Side-chain replacements in a minibinder against a YdcF family protein

The target was a YdcF family protein from Actinomycetes.

Target sequence: MGREVVVVLGFGNAGPRANRINRYRVRAALRSMDPRAASTALVLCGGSVMGDEPEARILARFARDELGYAGPVVLEEASTSTRENVANAIPLVEDADTIRIVSDPVHAEEARGYLRAARPDLADRLARADDYRFGEMTWMKPLAIVVALLRRARSA

Starting minibinder sequence: SFLEELIERAKKVEDLDEKQLLYFAIIGELRKILNLDRDEFKKIFLEERAKDDDDEDLDEEEIDDMFNDFYDTQVFVYEKYKNQ

Modelled complex:
Amino acid sequence: MGREVVVVLGFGNAGPRANRINRYRVRAALRSMDPRAASTALVLCGGSVMGDEPEARILARFARDELGYAGPVVLEEASTSTRENVANAIPLVEDADTIRIVSDPVHAEEARGYLRAARPDLADRLARADDYRFGEMTWMKPLAIVVALLRRARSA
Amino acid sequence: SFLEELIERAKKVEDLDEKQLLYFAIIGELRKILNLDRDEFKKIFLEERAKDDDDEDLDEEEIDDMFNDFYDTQVFVYEKYKNQ
Repeated sequence: MGREVVVVLGFGNAGPRANRINRYRVRAALRSMDPRAASTALVLCGGSVMGDEPEARILARFARDELGYAGPVVLEEASTSTRENVANAIPLVEDADTIRIVSDPVHAEEARGYLRAARPDLADRLARADDYRFGEMTWMKPLAIVVALLRRARSA
Repeated sequence: SFLEELIERAKKVEDLDEKQLLYFAIIGELRKILNLDRDEFKKIFLEERAKDDDDEDLDEEEIDDMFNDFYDTQVFVYEKYKNQ
């Protein structure tokens, strides 16, 4: 029953409204929170990669305004890559008893790998998030569309 | 060409989120090369999604929302990469 931190990795967003990937990641973060924890904080990571405002702010607005989240929020607004998300999150999570990293399932495991490499002493505190539900990730398959369009360009 | 540059960058990048953004930029360039408007692109998008069994539980509103988010992301990302 310790301190829990749930970290959300932002995705590039046209803003001001959270896109479907970022909406998924925030929803996964909120459902991942353990009600038995003594406290839970939400750490939102992401700078201004694709828009005028940091992804972290877009995530926060969605969590608070659309999902009604009222708990503690910490914004990490400078990172522009997964490695930077993790590096910048470390000082925000290193005192927690449980650290959950939330993204897409494969991407979250990549990020957990970065954290284990950078801080092996924190590895035992890493816990999986509730970040997989069947069908949730099917809509963001840009590679399939790249292939379809390349095929059409070659036929022309 | 710009298309070839984007493809080579996407092959080299290890960051999965950055790789997805590059794929969206490539889609934008290909849409311009193929001279596809929104409706023409939507037909292709839906045709490709129909091949994917994972989408069978989505209703019409969810599919439209999915397309709208996809299209808006592609336009925005392409413009950012093109204007660098």

Nothing was measured in a laboratory, and every structure and outcome here was a computed prediction.

For the first mutant, K80->F, association with the target was predicted to be on par with the starting design. Binder K80, in helix 4, had rested against target M50, whereas the phenylalanine found no steady partner. Elsewhere, binder D65 lost its salt bridge to target R20. The starting design remained the parent sequence, the best design so far and the basis of the next mutant.

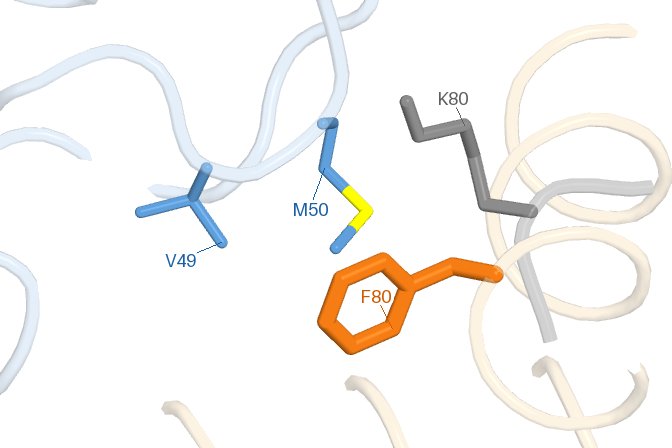
K80->F beside target V49 and M50, with the old side chain in gray, the new one in orange and target residues in blue. Throughout, dashed lines are the polar contacts of just the one model drawn; the text goes by what most predictions agree on, which may be fewer bonds.

L34->F + E47->P + D54->A sent predicted binding down relative to the parent sequence. Binder L34 had lain against target L149, R152 and A153, while binder E47 and D54 had formed salt bridges with target R152 and K141, respectively. The mutant could not be placed reliably on the target and was dropped. Losing those charges or putting proline into helix 3 may have hurt, but no single replacement could be blamed.

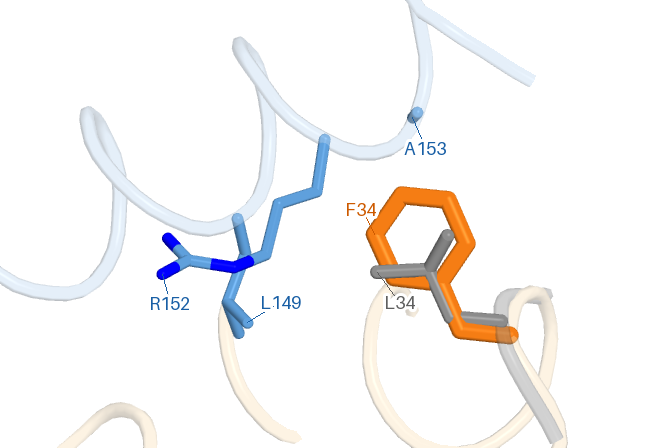
L34->F near target L149, R152 and A153, with the mutant laid onto the earlier design's pose.

With L34->F + R49->Y, the binder was predicted to hold the target more tightly, and this became the parent sequence. In helix 2, F34 kept contact with target L149 and A153 but not R152. In helix 3, R49 had hydrogen-bonded to the backbone of target T138 and W139, whereas Y49 made no steady contact. These losses did not explain the gain. The result did suggest that F34 alone had not caused the previous mutant's decline.

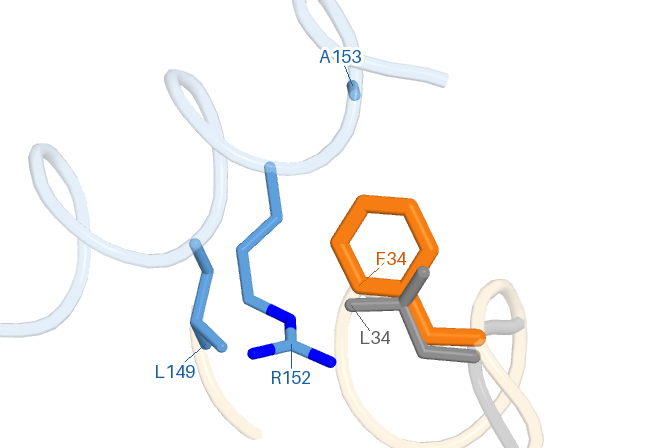
L34->F beside target L149, R152 and A153.

F34->M + E56->M + D69->L greatly weakened predicted binding and was discarded. Binder M34 regained target R152, and loop residue M56 only grazed target R20. In helix 4, D69 had hydrogen-bonded to the backbone of target R20, but L69 lay against target M140 instead. The binder shifted, and its D15 lost the hydrogen bonds to target T82. Removing a polar anchor at position 69 was one plausible cause, although this mutant did not isolate it.

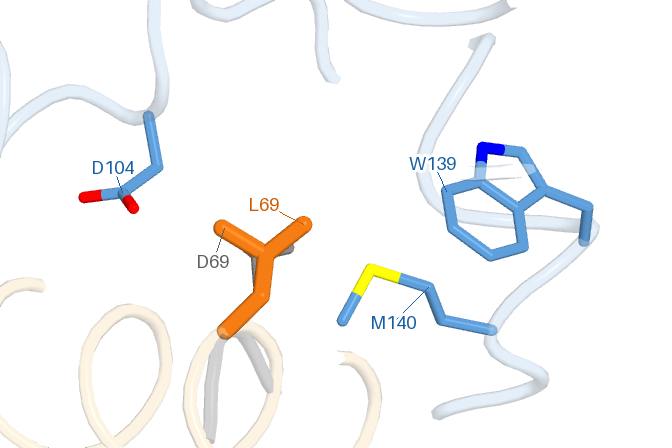
D69->L near target D104, W139 and M140, with the old binder laid onto the new pose.

Carrying F41->L + E48->F + F70->K, the modelled complex appeared far less stable than that of the parent sequence, which was retained. Binder F41, E48 and F70 had all touched target I145, with E48 also reaching target A148 and F70 target P142. No trustworthy arrangement emerged for the mutant. A charged lysine facing this nonpolar patch would probably be costly, but its effect could not be separated from the others.

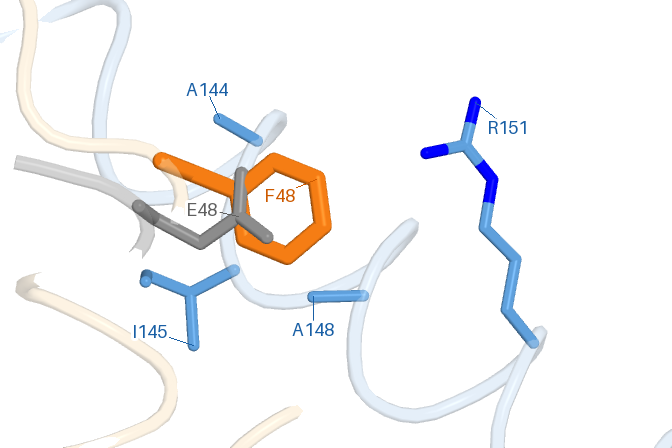
E48->F near target A144, I145, A148 and R151, with the mutant laid onto the earlier design's pose.

For the binder carrying Y23->Q, computed association was favored over the parent sequence, and the replacement was kept. Glutamine at this helix 2 position lay against target P142 and L143 just as tyrosine had, and binder D54 gained a contact with target F134. The site apparently needed no aromatic ring, though the unchanged local contacts left the improvement unexplained.

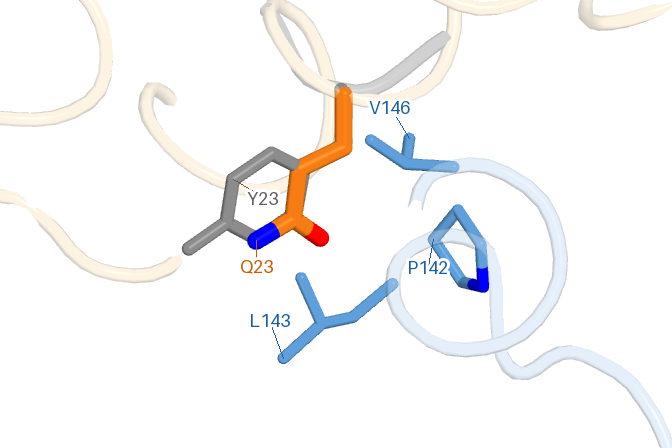
Y23->Q beside target P142, L143 and V146.

F24->I left predicted binding flat and was not adopted. Binder F24, in helix 2, had spanned target F11 and P142, while the smaller isoleucine reached only F11. Binder M66 and F70 also lost some packing, and binder D55 gained a salt bridge to target K141, so the changes may have offset one another.

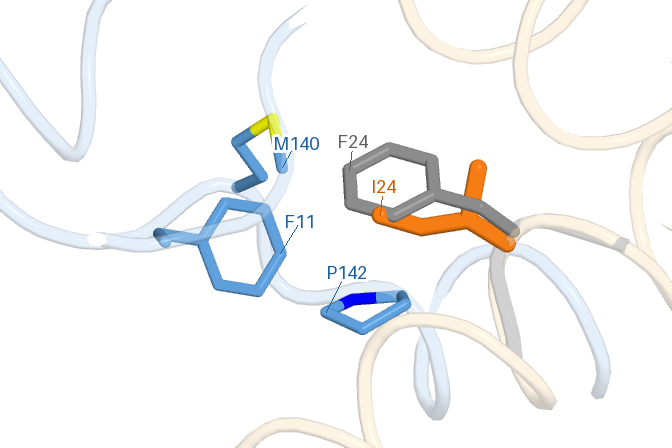
F24->I beside target F11, M140 and P142.

With E14->D, the binder was expected to bind about as tightly as before, so the parent sequence stood. Binder E14, in a loop, had formed a salt bridge with target R83 while sitting near the like charge of target E110. The shorter aspartate gave up the bridge and only brushed E110, perhaps shedding attraction and repulsion together.

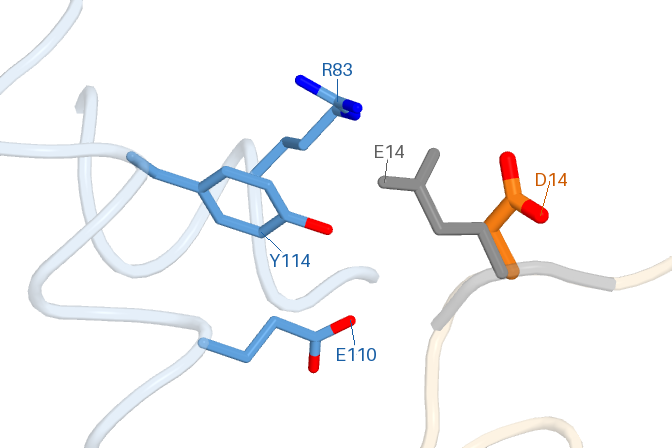
E14->D near target R83, E110 and Y114.

F70->V weakened predicted binding and was rejected. From helix 4, the phenylalanine ring had reached target M140, P142 and I145, whereas valine scarcely met I145. Binder E48 also lost its contact with target I145. Since valine is nonpolar too, this single replacement suggested that the patch called for size and reach as well as hydrophobicity.

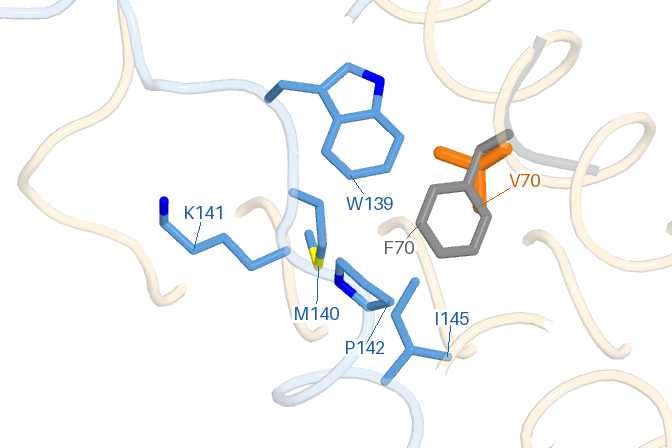
F70->V near target W139, M140, K141, P142 and I145.

Carrying E14->L + L16->H, the complex was computed to be far less stable, and neither replacement was kept. Binder L14 could not form the salt bridge to target R83. In helix 2, L16 had nestled against target V106, H107 and E110, with its backbone hydrogen-bonded to E110. Histidine retained target H107 and bonded to target D104, but lost the other contacts, and neighboring binder D17 came away from H107. Disturbance of this polar cluster may have outweighed the new bond.

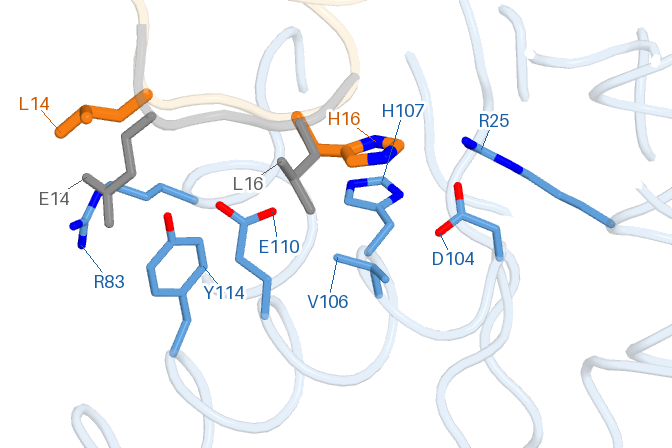
E14->L + L16->H among target R25, R83, D104, V106, H107, E110 and Y114.

For the L16->S mutant, predicted association was favored over the parent sequence, which it replaced. Serine gave up leucine's packing but preserved the backbone hydrogen bond to target E110 and added one from its side chain. A small hydroxyl group can bond to a carboxylate lying close to the backbone, so the gain probably came from a better hold on E110, which histidine had let go.

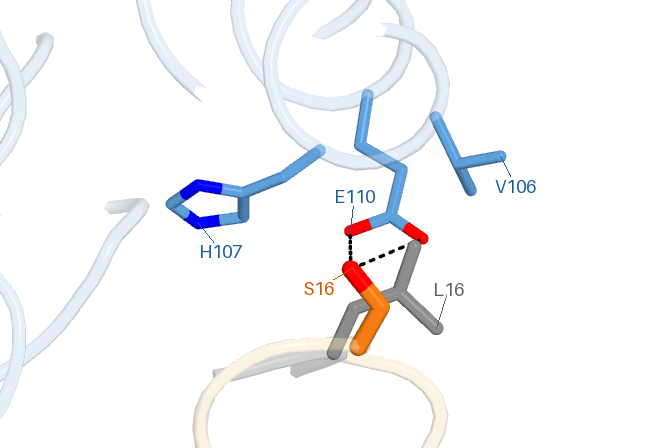
L16->S beside target V106, H107 and E110.

F34->L + F76->N + E79->K moved predicted binding up, and all three were carried forward. Restoring binder L34 recovered target R152 alongside L149 and A153. In helix 4, N76 kept phenylalanine's contact with target A14 but lost target M50, while position 79 had no steady partner before or after. Binder Y49 also lost a contact it had picked up with target W139. The fit of leucine may have helped, but the credit could not be assigned.

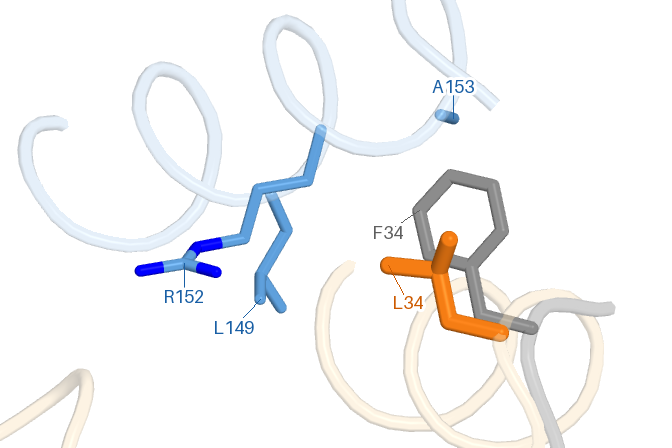
F34->L beside target L149, R152 and A153.

With D17->S + I44->D + F45->L, the binder was predicted to bind far less tightly, and the mutant was set aside. Binder D17, in helix 2, had formed a salt bridge with target R25 and lain against target F11 and H107, but serine only skimmed that site. In helix 3, D44 traded packing on target L149 and R152 for a salt bridge to R152, and L45 met target W139 instead of I145. Binder E47 and D65 lost their salt bridges as well. Lost charge pairing and lost nonpolar cover could both have contributed.

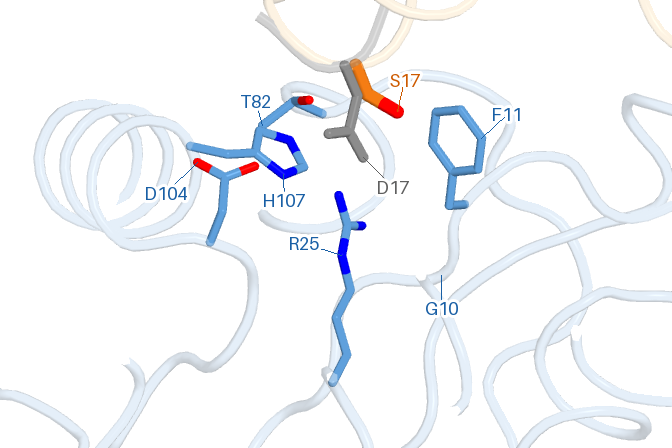
D17->S among target G10, F11, R25, T82, D104 and H107.

D69->W sharply weakened modelled binding and was not kept. The aspartate had sat against target N19 and R20, bonding to the R20 backbone and pairing with target R23. Tryptophan instead lay among target F11, I21, M137, W139 and M140, with the binder shifted and its D15 parted from target T82. The mutant containing L69 had also shifted and lost T82, suggesting that aspartate here held the binder in register in a way that nonpolar packing could not replace.

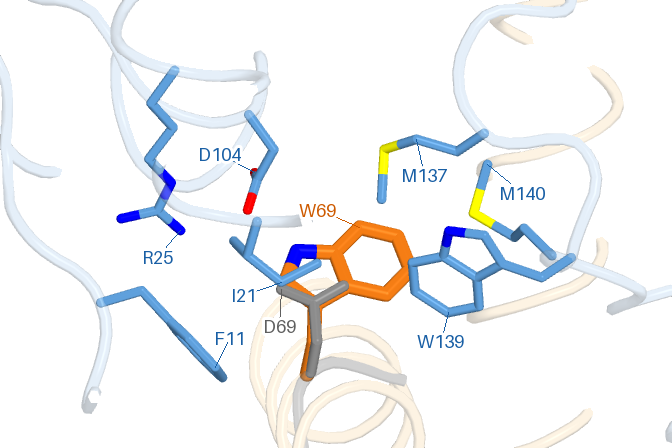
D69->W near target F11, I21, M137, W139 and M140, with the old binder laid onto the new pose.

Carrying E14->D, now in the newer parent sequence, the predicted complex appeared about as stable as without it. Here glutamate and aspartate alike only brushed target E110. Binder Y49 and Y81 gained contacts with target W139 and M50, respectively, to no evident benefit, and E14 stayed.

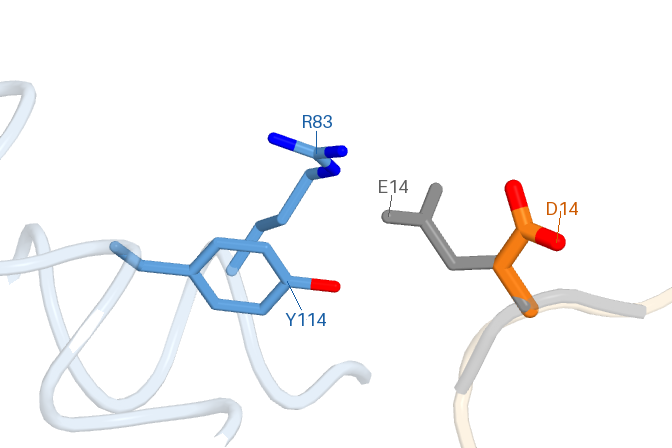
E14->D near target R83 and Y114.

For the binder carrying D54->T, computed association matched that of the parent sequence, which was retained. Binder D54, in a loop, had touched target G135, and threonine had no lasting partner. That loop contact therefore seemed to contribute little.

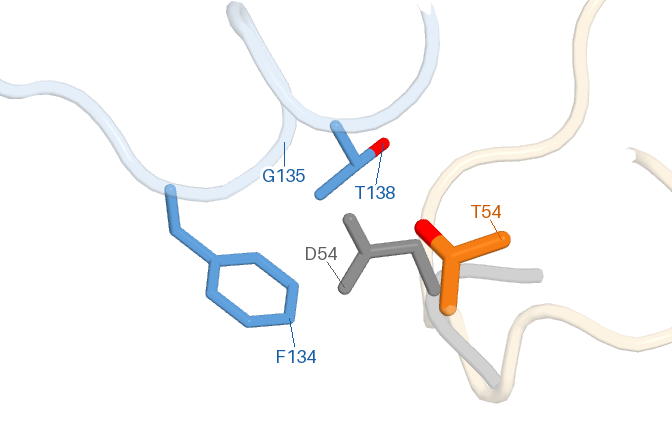
D54->T near target F134, G135 and T138.

K80->Y kept predicted binding level and was not adopted. Tyrosine maintained lysine's contact with target M50 and added target V49, while binder D15 lost its hydrogen bond to the backbone of target T82. As with phenylalanine, an aromatic ring at this position brought no apparent advantage.

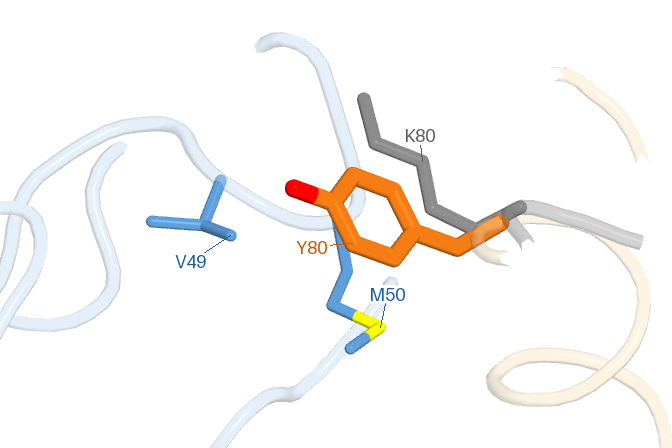
K80->Y beside target V49 and M50.

With D17->Q, the binder was expected to bind far less tightly, and the replacement was rejected. Glutamine still lay against target F11 and H107, and it hydrogen-bonded to target R25, H107 and the backbone of G10. Being neutral, however, it could not keep the salt bridge to R25. Together with the mutant containing S17, this suggested that the negative charge mattered more than extra hydrogen bonds, even with the like charge of target D104 nearby.

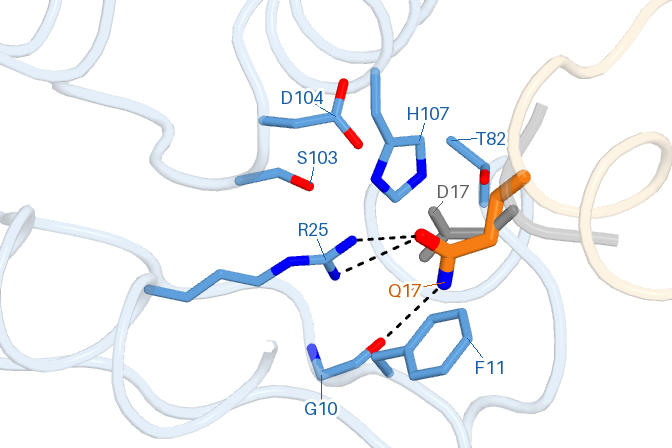
D17->Q among target G10, F11, R25, T82, S103, D104 and H107.

The best design overall carried L16->S + Y23->Q + R49->Y + F76->N + E79->K, with position 34 back at its original leucine. It was predicted to bind far better than the starting design, and its interface was modelled with confidence.

Final minibinder sequence: SFLEELIERAKKVEDSDEKQLLQFAIIGELRKILNLDRDEFKKIFLEEYAKDDDDEDLDEEEIDDMFNDFYDTQVNVYKKYKNQ

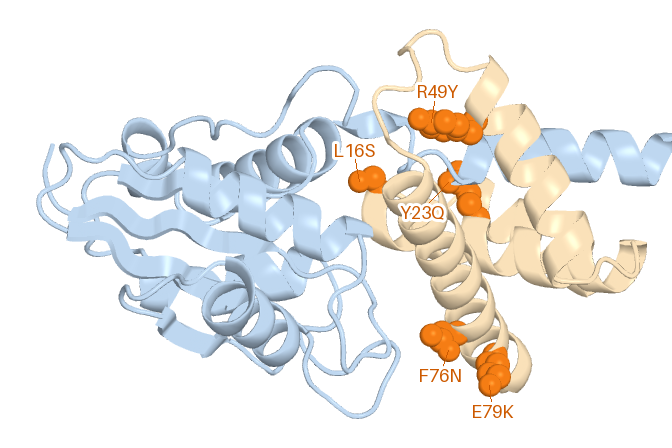
The whole final complex, with the target in pale blue, the binder in pale orange and the side chains that differ from the start as orange spheres.

Against this target, the predictions favored short polar side chains at the anchoring sites. Binder D17 paired with target R25, and binder D69 held target R23 and the backbone of R20; a single replacement at either position was very costly. At binder position 16, a serine bonded to target E110 was preferred to leucine. Binder D15 on target T82 and binder D65 on target R20 and R23 accompanied these anchors, though neither was replaced directly.

The predictions also favored keeping nonpolar cover on the target helix running from P142 to A153. The clearest evidence was for a large ring at binder position 70, against target P142 and I145. Binder I27, L30, L34, F41, I44 and F45 lined the same helix, but their individual contributions were not isolated. At binder position 23, glutamine suited this surface better than tyrosine, while positions 14, 24, 54 and 80 tolerated the single replacements tried without improving.

The changes to avoid, according to the predictions, were neutralizing binder D17, putting a hydrophobic side chain at position 69 and shrinking F70. New contacts did not make up for a lost anchor, so the favored binder kept its charge pairs and nonpolar packing in place together.